The target is L-rhamnose mutarotase from Hyphomicrobiales, an enzyme that interconverts the anomers of the sugar rhamnose. The site considered here combines helices, parts of strands and a long loop near the C-terminal end of the sequence shown.

Target sequence: MTGPLRQGSAVAIAPDLIERYRDLHANPWPEVGRLIHESNVRNYSIFFLPTHNLAFSYSEYIGTDRAADRAKMASHQVMRNWWAECRPCQVPLSAPDGDRLWTDLEPIFFQP

Starting minibinder, 73 residues: SVMRFLASLTDEEFQVFLAIALKAKEYYKKYRKKGYLTEEDKKELERIFEKHPQYREYVIEFVKQGLPDFDYF

Backbone model:
Amino acid sequence: MTGPLRQGSAVAIAPDLIERYRDLHANPWPEVGRLIHESNVRNYSIFFLPTHNLAFSYSEYIGTDRAADRAKMASHQVMRNWWAECRPCQVPLSAPDGDRLWTDLEPIFFQP
Amino acid sequence: SVMRFLASLTDEEFQVFLAIALKAKEYYKKYRKKGYLTEEDKKELERIFEKHPQYREYVIEFVKQGLPDFDYF
């Protein structure tokens, strides 16, 4: 393996729910952070562009079976509750690609 | 939304839903045909939907089309 799987994605945030979305991520539930870490996700970062109401995420996956790690994370009630709080704030940029809400970003440059 | 449905499930109900959805996804991957559900799978989903009837048609259609990647942070 040549290193972690790096992924960037983007979603819009409903204008009337920007402050809710900011508050959720300024005060994350501690169990959510543990579950993200246990799912072999590292450096999970979300950036917000207020001029366009866009959120961007970046993460790195260091596991061997991403689908299994994601399913295990989803098996926890607290994680499903967290997603239920976040989802109303999010607006897809276009029709979801496959079964994802966030739009995948094309990687075009990486400097280690 | 599907996230409110998933949040309404107990952990046991979620495991049943997930197993069914993964089977349907593997069927699509192999045969390029969405939405396969056995009669047993339909019965298990009906048990879940008796508690959550407002989600019935949405979730059945979603299971036939595919699961989200669980990336709704």

All structures and effects described here are computational predictions, judged at the binding interface, and none is measured. Each candidate makes replacements in the binder and is compared with the parent sequence, the best design up to that point. The starting design cannot be placed on the target with confidence.

What does I48L do in the binder's third helix? It comes out ahead in the prediction and is carried forward. L48 makes no consistent contact with the target, so contacts do not explain the gain. Leucine generally suits helices better than isoleucine and may help the binder's own fold.

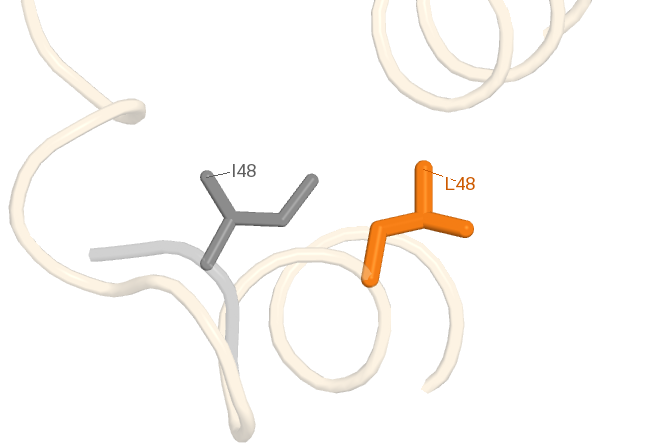
I48L, with the old binder laid onto the new pose and no target residue near enough to draw; close-ups show old side chains in gray, new ones in orange and target residues in blue. Dashes in these pictures mark polar contacts in a single prediction; the text goes by what most predictions agree on, which may be fewer bonds.

How does F14T fare in the second helix? It is far inferior by the score and is dropped. F14 rests against the target's A74, S75 and R80, whereas the threonine variant has no reliable placement. A small polar side chain probably cannot cover this helical surface as the ring does.

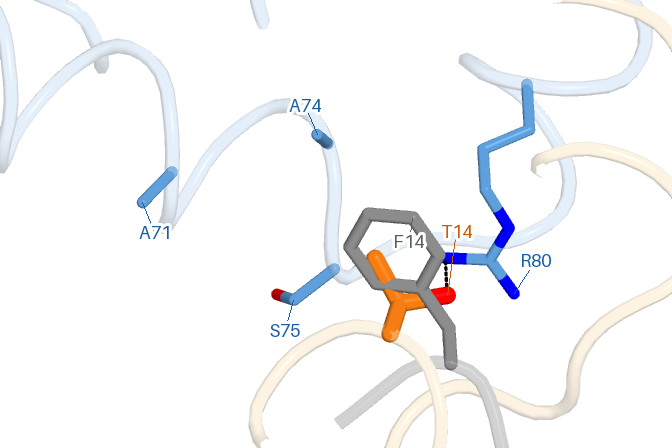
F14T beside target residues A71, A74, S75 and R80.

What follows from D11Y, in the same helix? It is predicted to be helpful and joins the parent sequence. D11 forms a salt bridge with the target's R80; tyrosine instead lies against S75 and H76. The binder's D69 also gains a salt bridge with target R70. Broader packing or this adjustment elsewhere may outweigh the lost charge pair.

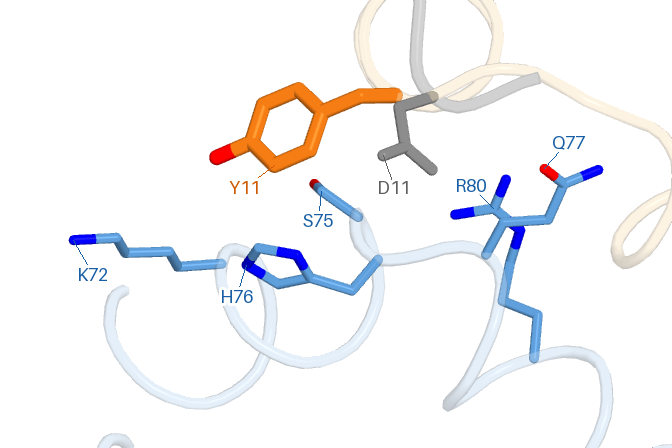
D11Y with target residues S75, H76, Q77 and R80.

How does F70H affect the binder's C-terminal loop? It comes out far behind in the prediction and is not kept. F70 contacts the target's A74 and W83, with a backbone hydrogen bond to R70. With histidine, the pose becomes uncertain, suggesting that a smaller, more polar ring suits this hydrophobic patch poorly.

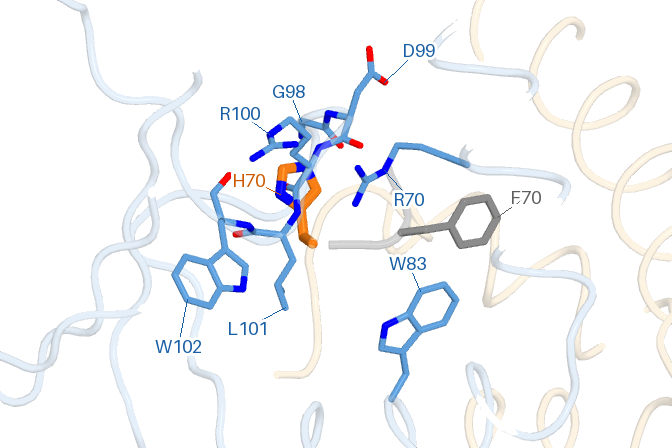
F70H laid onto the earlier design's pose, near target residues R70, W83, L101 and W102.

What is the effect of K64R in the fourth helix? It is superior by the score and is adopted. Both side chains are positive, and both only graze the target's P96. The gains lie elsewhere: binder Y28 meets target G98, binder Q65 hydrogen-bonds to R87, and binder G66 makes a backbone bond with L101. Although some other contacts go, the binder may sit better against the long loop.

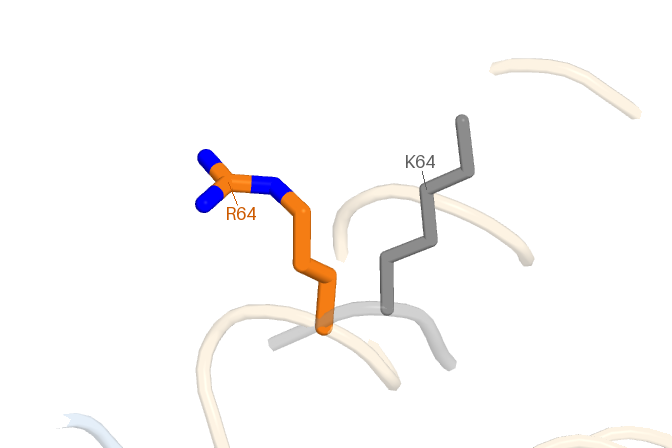
K64R, with no target residue near enough to draw.

How does R4N/L6V do in the first helix? The pair comes out ahead in the prediction, and both replacements are retained. R4 lies against the target's A84 and pairs with E85, while N4 merely brushes A84. Position 6 keeps its backbone hydrogen bond to R80. Nearby, binder A7 gains packing against R80 and binder L9 a backbone bond to Q77. The helix may settle more favorably, but neither replacement can be credited alone.

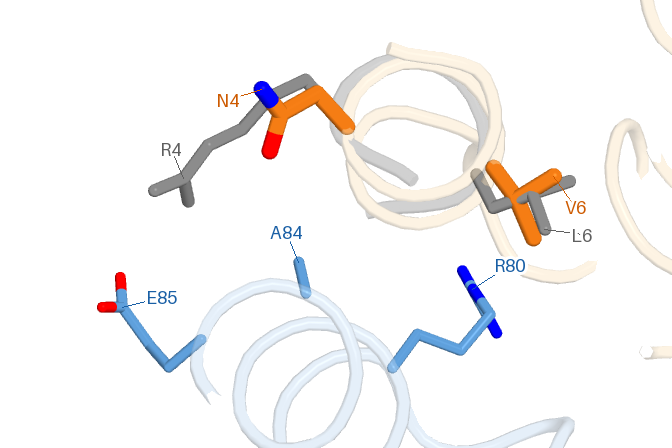
R4N/L6V with target residues R80, A84 and E85.

What happens with F14T/F73Y? This candidate is far inferior by the score, so the parent sequence stands. T14 hydrogen-bonds to the target's R80 but gives up A74 and S75. F73 nestles among target I36, Y44, M73, M79 and W83, and of that packing tyrosine keeps only W83. Its hydroxyl may fit the pocket poorly, though F14T, already costly alone, could account for the decline.

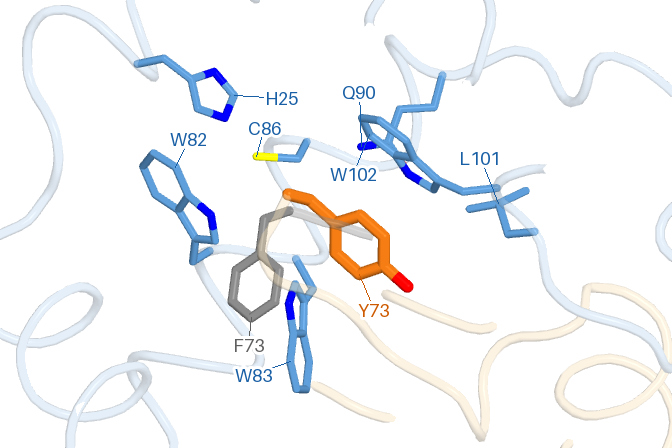
The F73Y replacement with target residues H25, W82, W83 and W102.

What does D71Q do in the C-terminal loop? It is predicted to be harmful and is set aside. D71 forms salt bridges with the target's R66, R70 and R100 and a hydrogen bond with Q7. Neutral glutamine loses these and contacts W102 instead. The arginine cluster appears to favor a negative charge here.

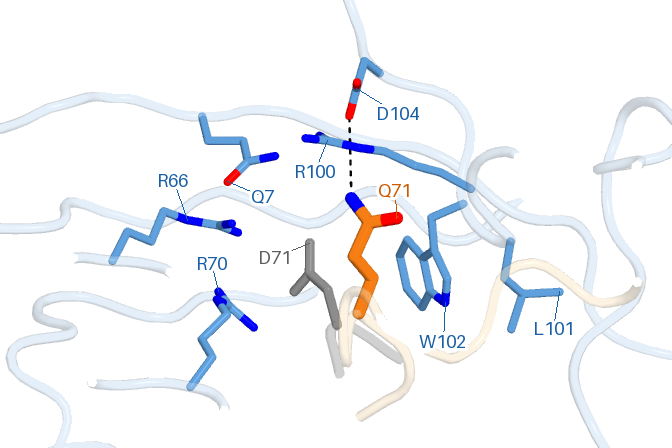
D71Q among target residues Q7, R66, R70, R100 and W102.

How does V6L/R64K compare, restoring two starting residues? It falls far behind in the prediction, so V6 and R64 stay. Position 6 bonds to the target's R80 either way. In the current parent sequence, R64 makes backbone hydrogen bonds with target D97 and G98, whereas K64 only skims P96. Binder Y28 also loses D97, and binder L9 loses Q77. Both regions seem to loosen, and the two reversions cannot be separated.

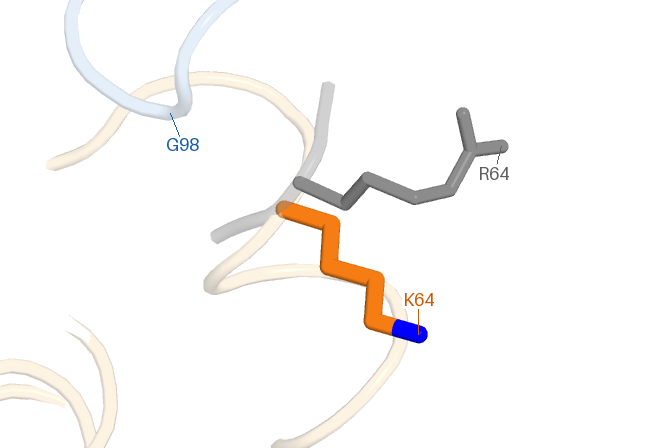
The R64K replacement near target residue G98.

What comes of M3N/F70N? The pair is predicted to be very harmful and is discarded. M3 lies across the target's W83, A84 and R87, but N3 reaches only R87. N70 leaves R70, A74 and W83 for R100, L101 and W102. Both replacements remove nonpolar cover from W83, a plausible cause that agrees with F70H, though their shares are unknown.

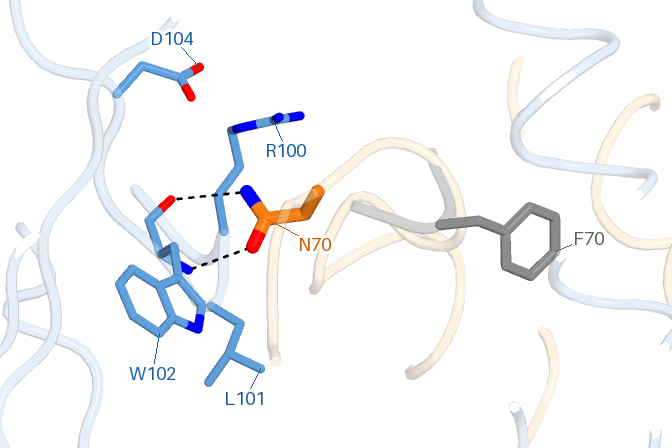
The F70N replacement, with the old binder laid onto the new pose, near target residues R100, L101 and W102.

How does L67F fare in the C-terminal loop? It is far inferior by the score and is not adopted. L67 has only glancing contact with the target's R87 and L101. Phenylalanine presses against R87, but binder Y72 loses its packing with W83 and binder D71 its packing with R100. The ring may disturb the loop's shape.

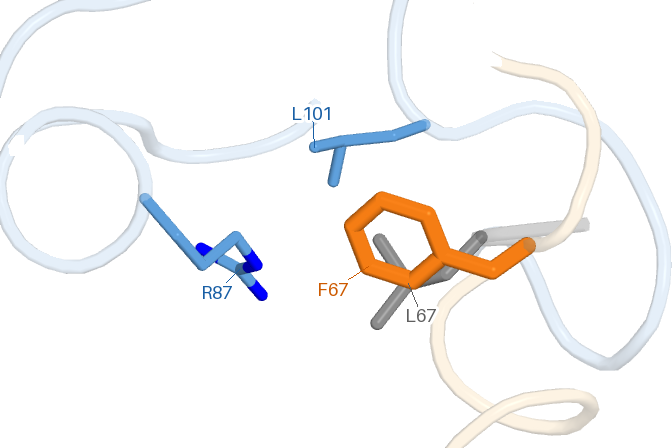
L67F beside target residues R87 and L101.

What about L67I? It too comes out far behind, and leucine stays. Isoleucine holds no lasting target contact, and binder Y72 loses its backbone bond to Q90. These small changes hardly explain so large a drop. Together with L67F, they suggest that the loop depends on leucine's particular shape.

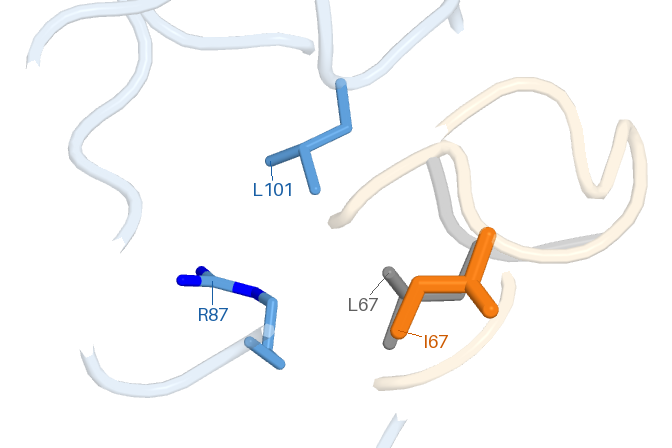
L67I beside target residues R87 and L101.

What is the effect of Y11R? It is predicted to be harmless, scoring about the same, and the parent sequence keeps tyrosine. Both residues lie against the target's S75. Reaching that surface may matter more than having an aromatic ring.

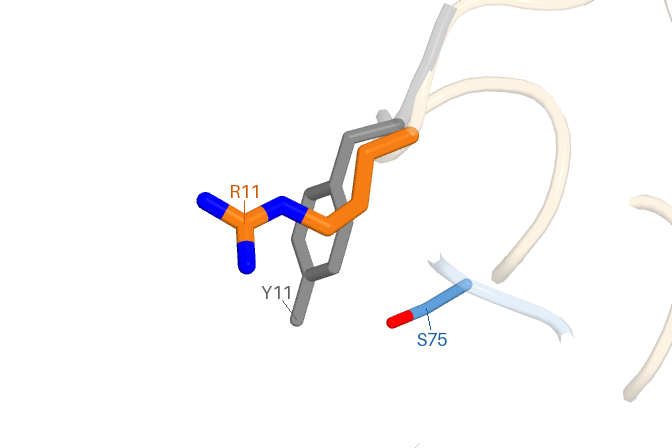
Y11R next to target residue S75.

How does A7D do in the first helix? It is far inferior by the score and is rejected. A7 tucks against the target's R80 and N81, with its backbone bonded to Q77. Aspartate leaves the binder without a dependable pose. Despite the nearby arginine, there may be too little room for a larger, charged group.

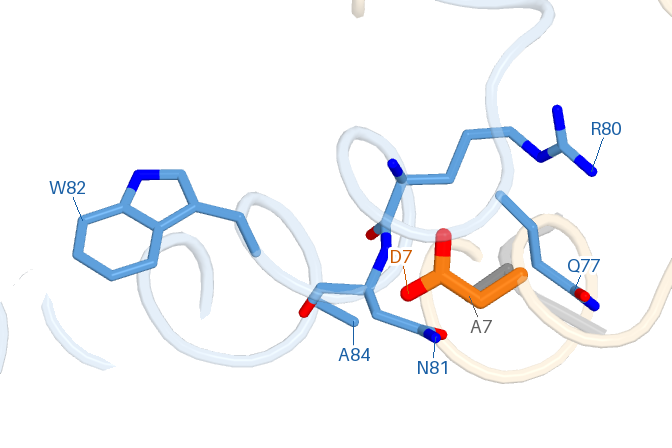
A7D laid onto the earlier design's pose, among target residues Q77, R80, N81 and A84.

What does V63N/F73L bring? It comes out behind in the prediction and is not kept. Position 63 grazes the target's G98 either way. L73 retains the backbone bond to H25 and packing with I36 and Y44, but trades M73, M79 and W83 for I46 and W82. Leucine may fill the pocket less fully, although V63N could contribute.

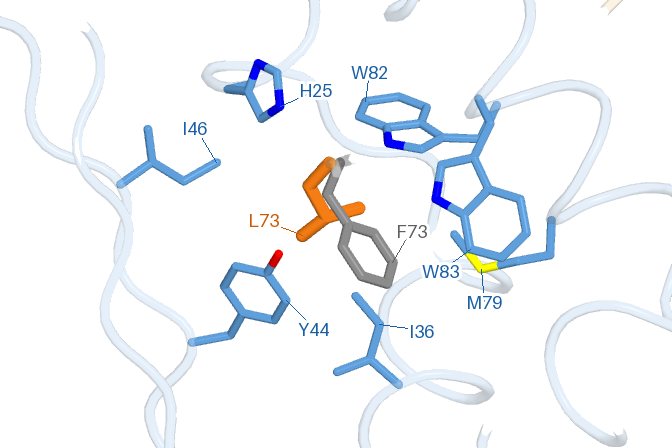
The F73L replacement with target residues H25, I36, Y44, I46, M79, W82 and W83.

How does L18R/D69Q turn out? It is predicted to be very harmful, and neither replacement is retained. R18 makes fuller contact with the target's A71 than leucine does. Q69 hydrogen-bonds to R70 and still touches R100, but loses the aspartate's salt bridges with R66 and R100. Removing negative charge and adding positive charge probably suits this arginine-rich site poorly, though neither effect is isolated.

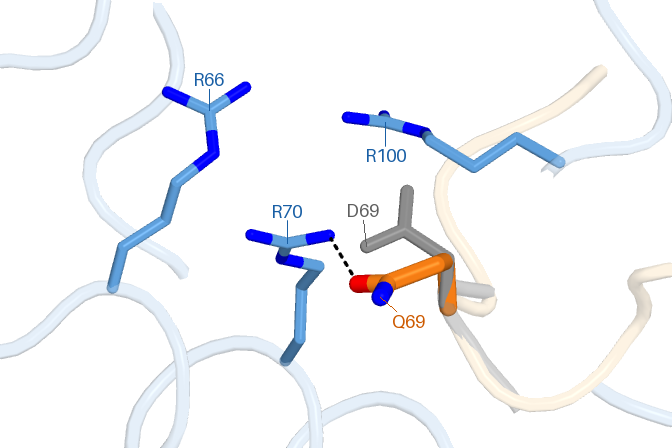
The D69Q replacement with target residues R66, R70 and R100.

What happens with N4F? It is inferior by the score, so asparagine remains. N4 just brushes the target's A84, and phenylalanine finds no regular partner. The contacts explain little, but the ring may simply be left exposed to solvent.

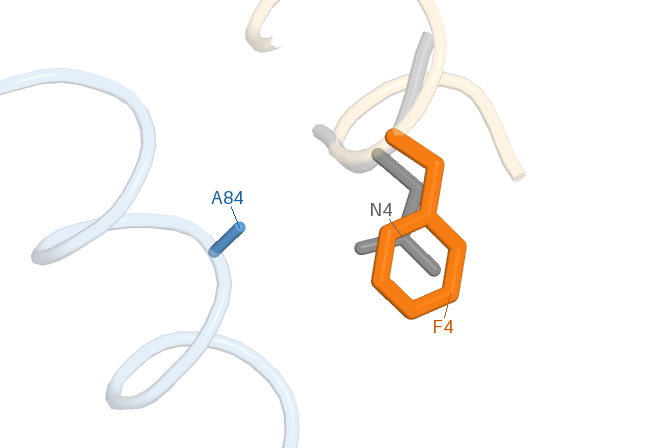
N4F near target residue A84.

How does A7N/V63I compare? It lands far behind in the prediction and is dropped. N7 keeps the backbone bond to the target's Q77 but loses packing with R80 and N81, while binder V6 and L9 lose backbone bonds to R80 and Q77, respectively. I63 gains a backbone bond with target G98 as binder R64 loses its own. Crowding at position 7 would fit A7D, but V63I may share the cost.

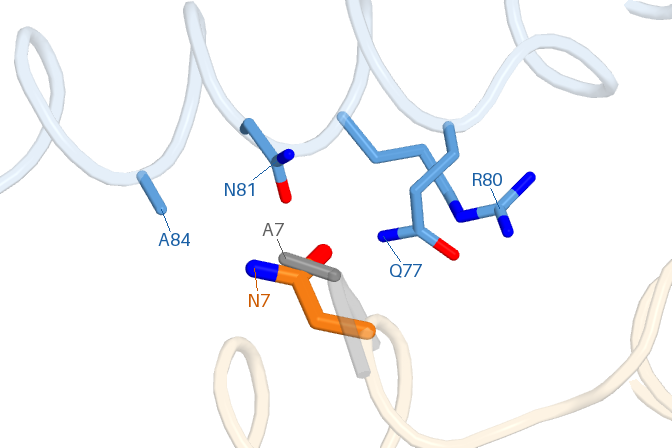
The A7N replacement with target residues Q77, R80, N81 and A84.

What does A7M do? It is predicted to be very harmful and is not carried forward. Alanine's close fit against the target's R80 and N81 gives way to an uncertain pose. Since nonpolar methionine fares badly, as do the aspartate and asparagine candidates, size is the likeliest common problem.

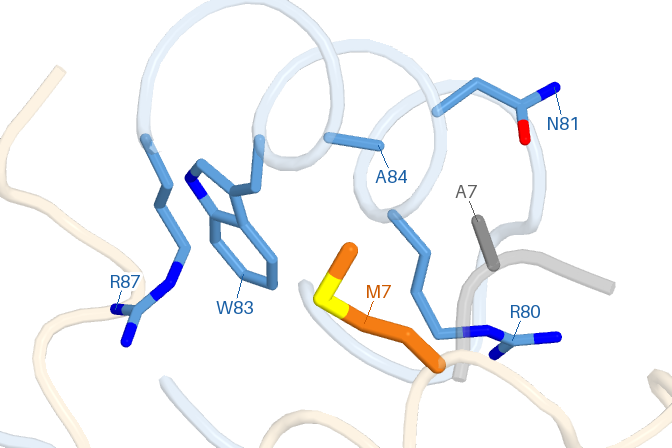
A7M laid onto the earlier design's pose, among target residues R80, N81, W83 and A84.

The best design overall carries R4N/L6V/D11Y/I48L/K64R. It is far superior to the start by the score, and its predicted interface is confident.

Final sequence: SVMNFVASLTYEEFQVFLAIALKAKEYYKKYRKKGYLTEEDKKELERLFEKHPQYREYVIEFVRQGLPDFDYF

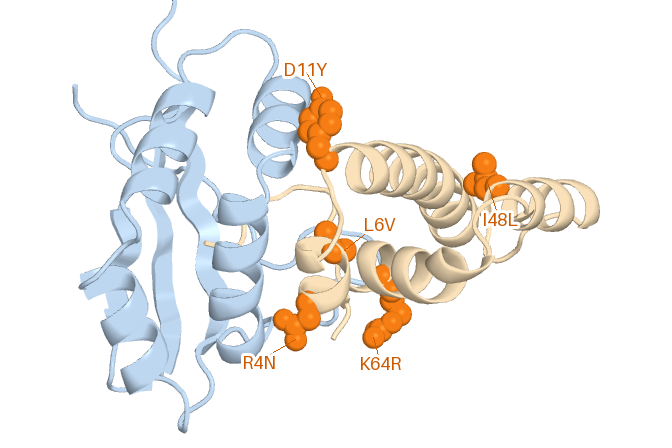
The final complex, with the target in pale blue, the binder in pale orange and side chains that differ from the start as orange spheres.

For this target, the predictions favor a binder that combines close helical packing with an aromatic, acidic tail. Against the target's helix around R80, they favor tiny alanine at binder position 7, phenylalanine at 14, and tyrosine or arginine at 11. Binder F70 covers target A74 and W83, with M3 and Y72 also meeting W83, while F73 occupies the pocket lined by I36, Y44, M73 and M79. The target's R66, R70 and R100 appear to want acidic partners, supplied by D71 and, on less direct evidence, D69. Binder Y28, R32 and R64 engage the target loop around D97, and leucine is preferred at 48 and 67 despite little or no direct contact.

The predictions argue against enlarging position 7, putting polar residues at 14 or 70, neutralizing the tail's aspartates, reshaping L67 or adding a hydrophobic ring at 4. Replacing F73 also looks unfavorable, though it is only tested alongside other replacements.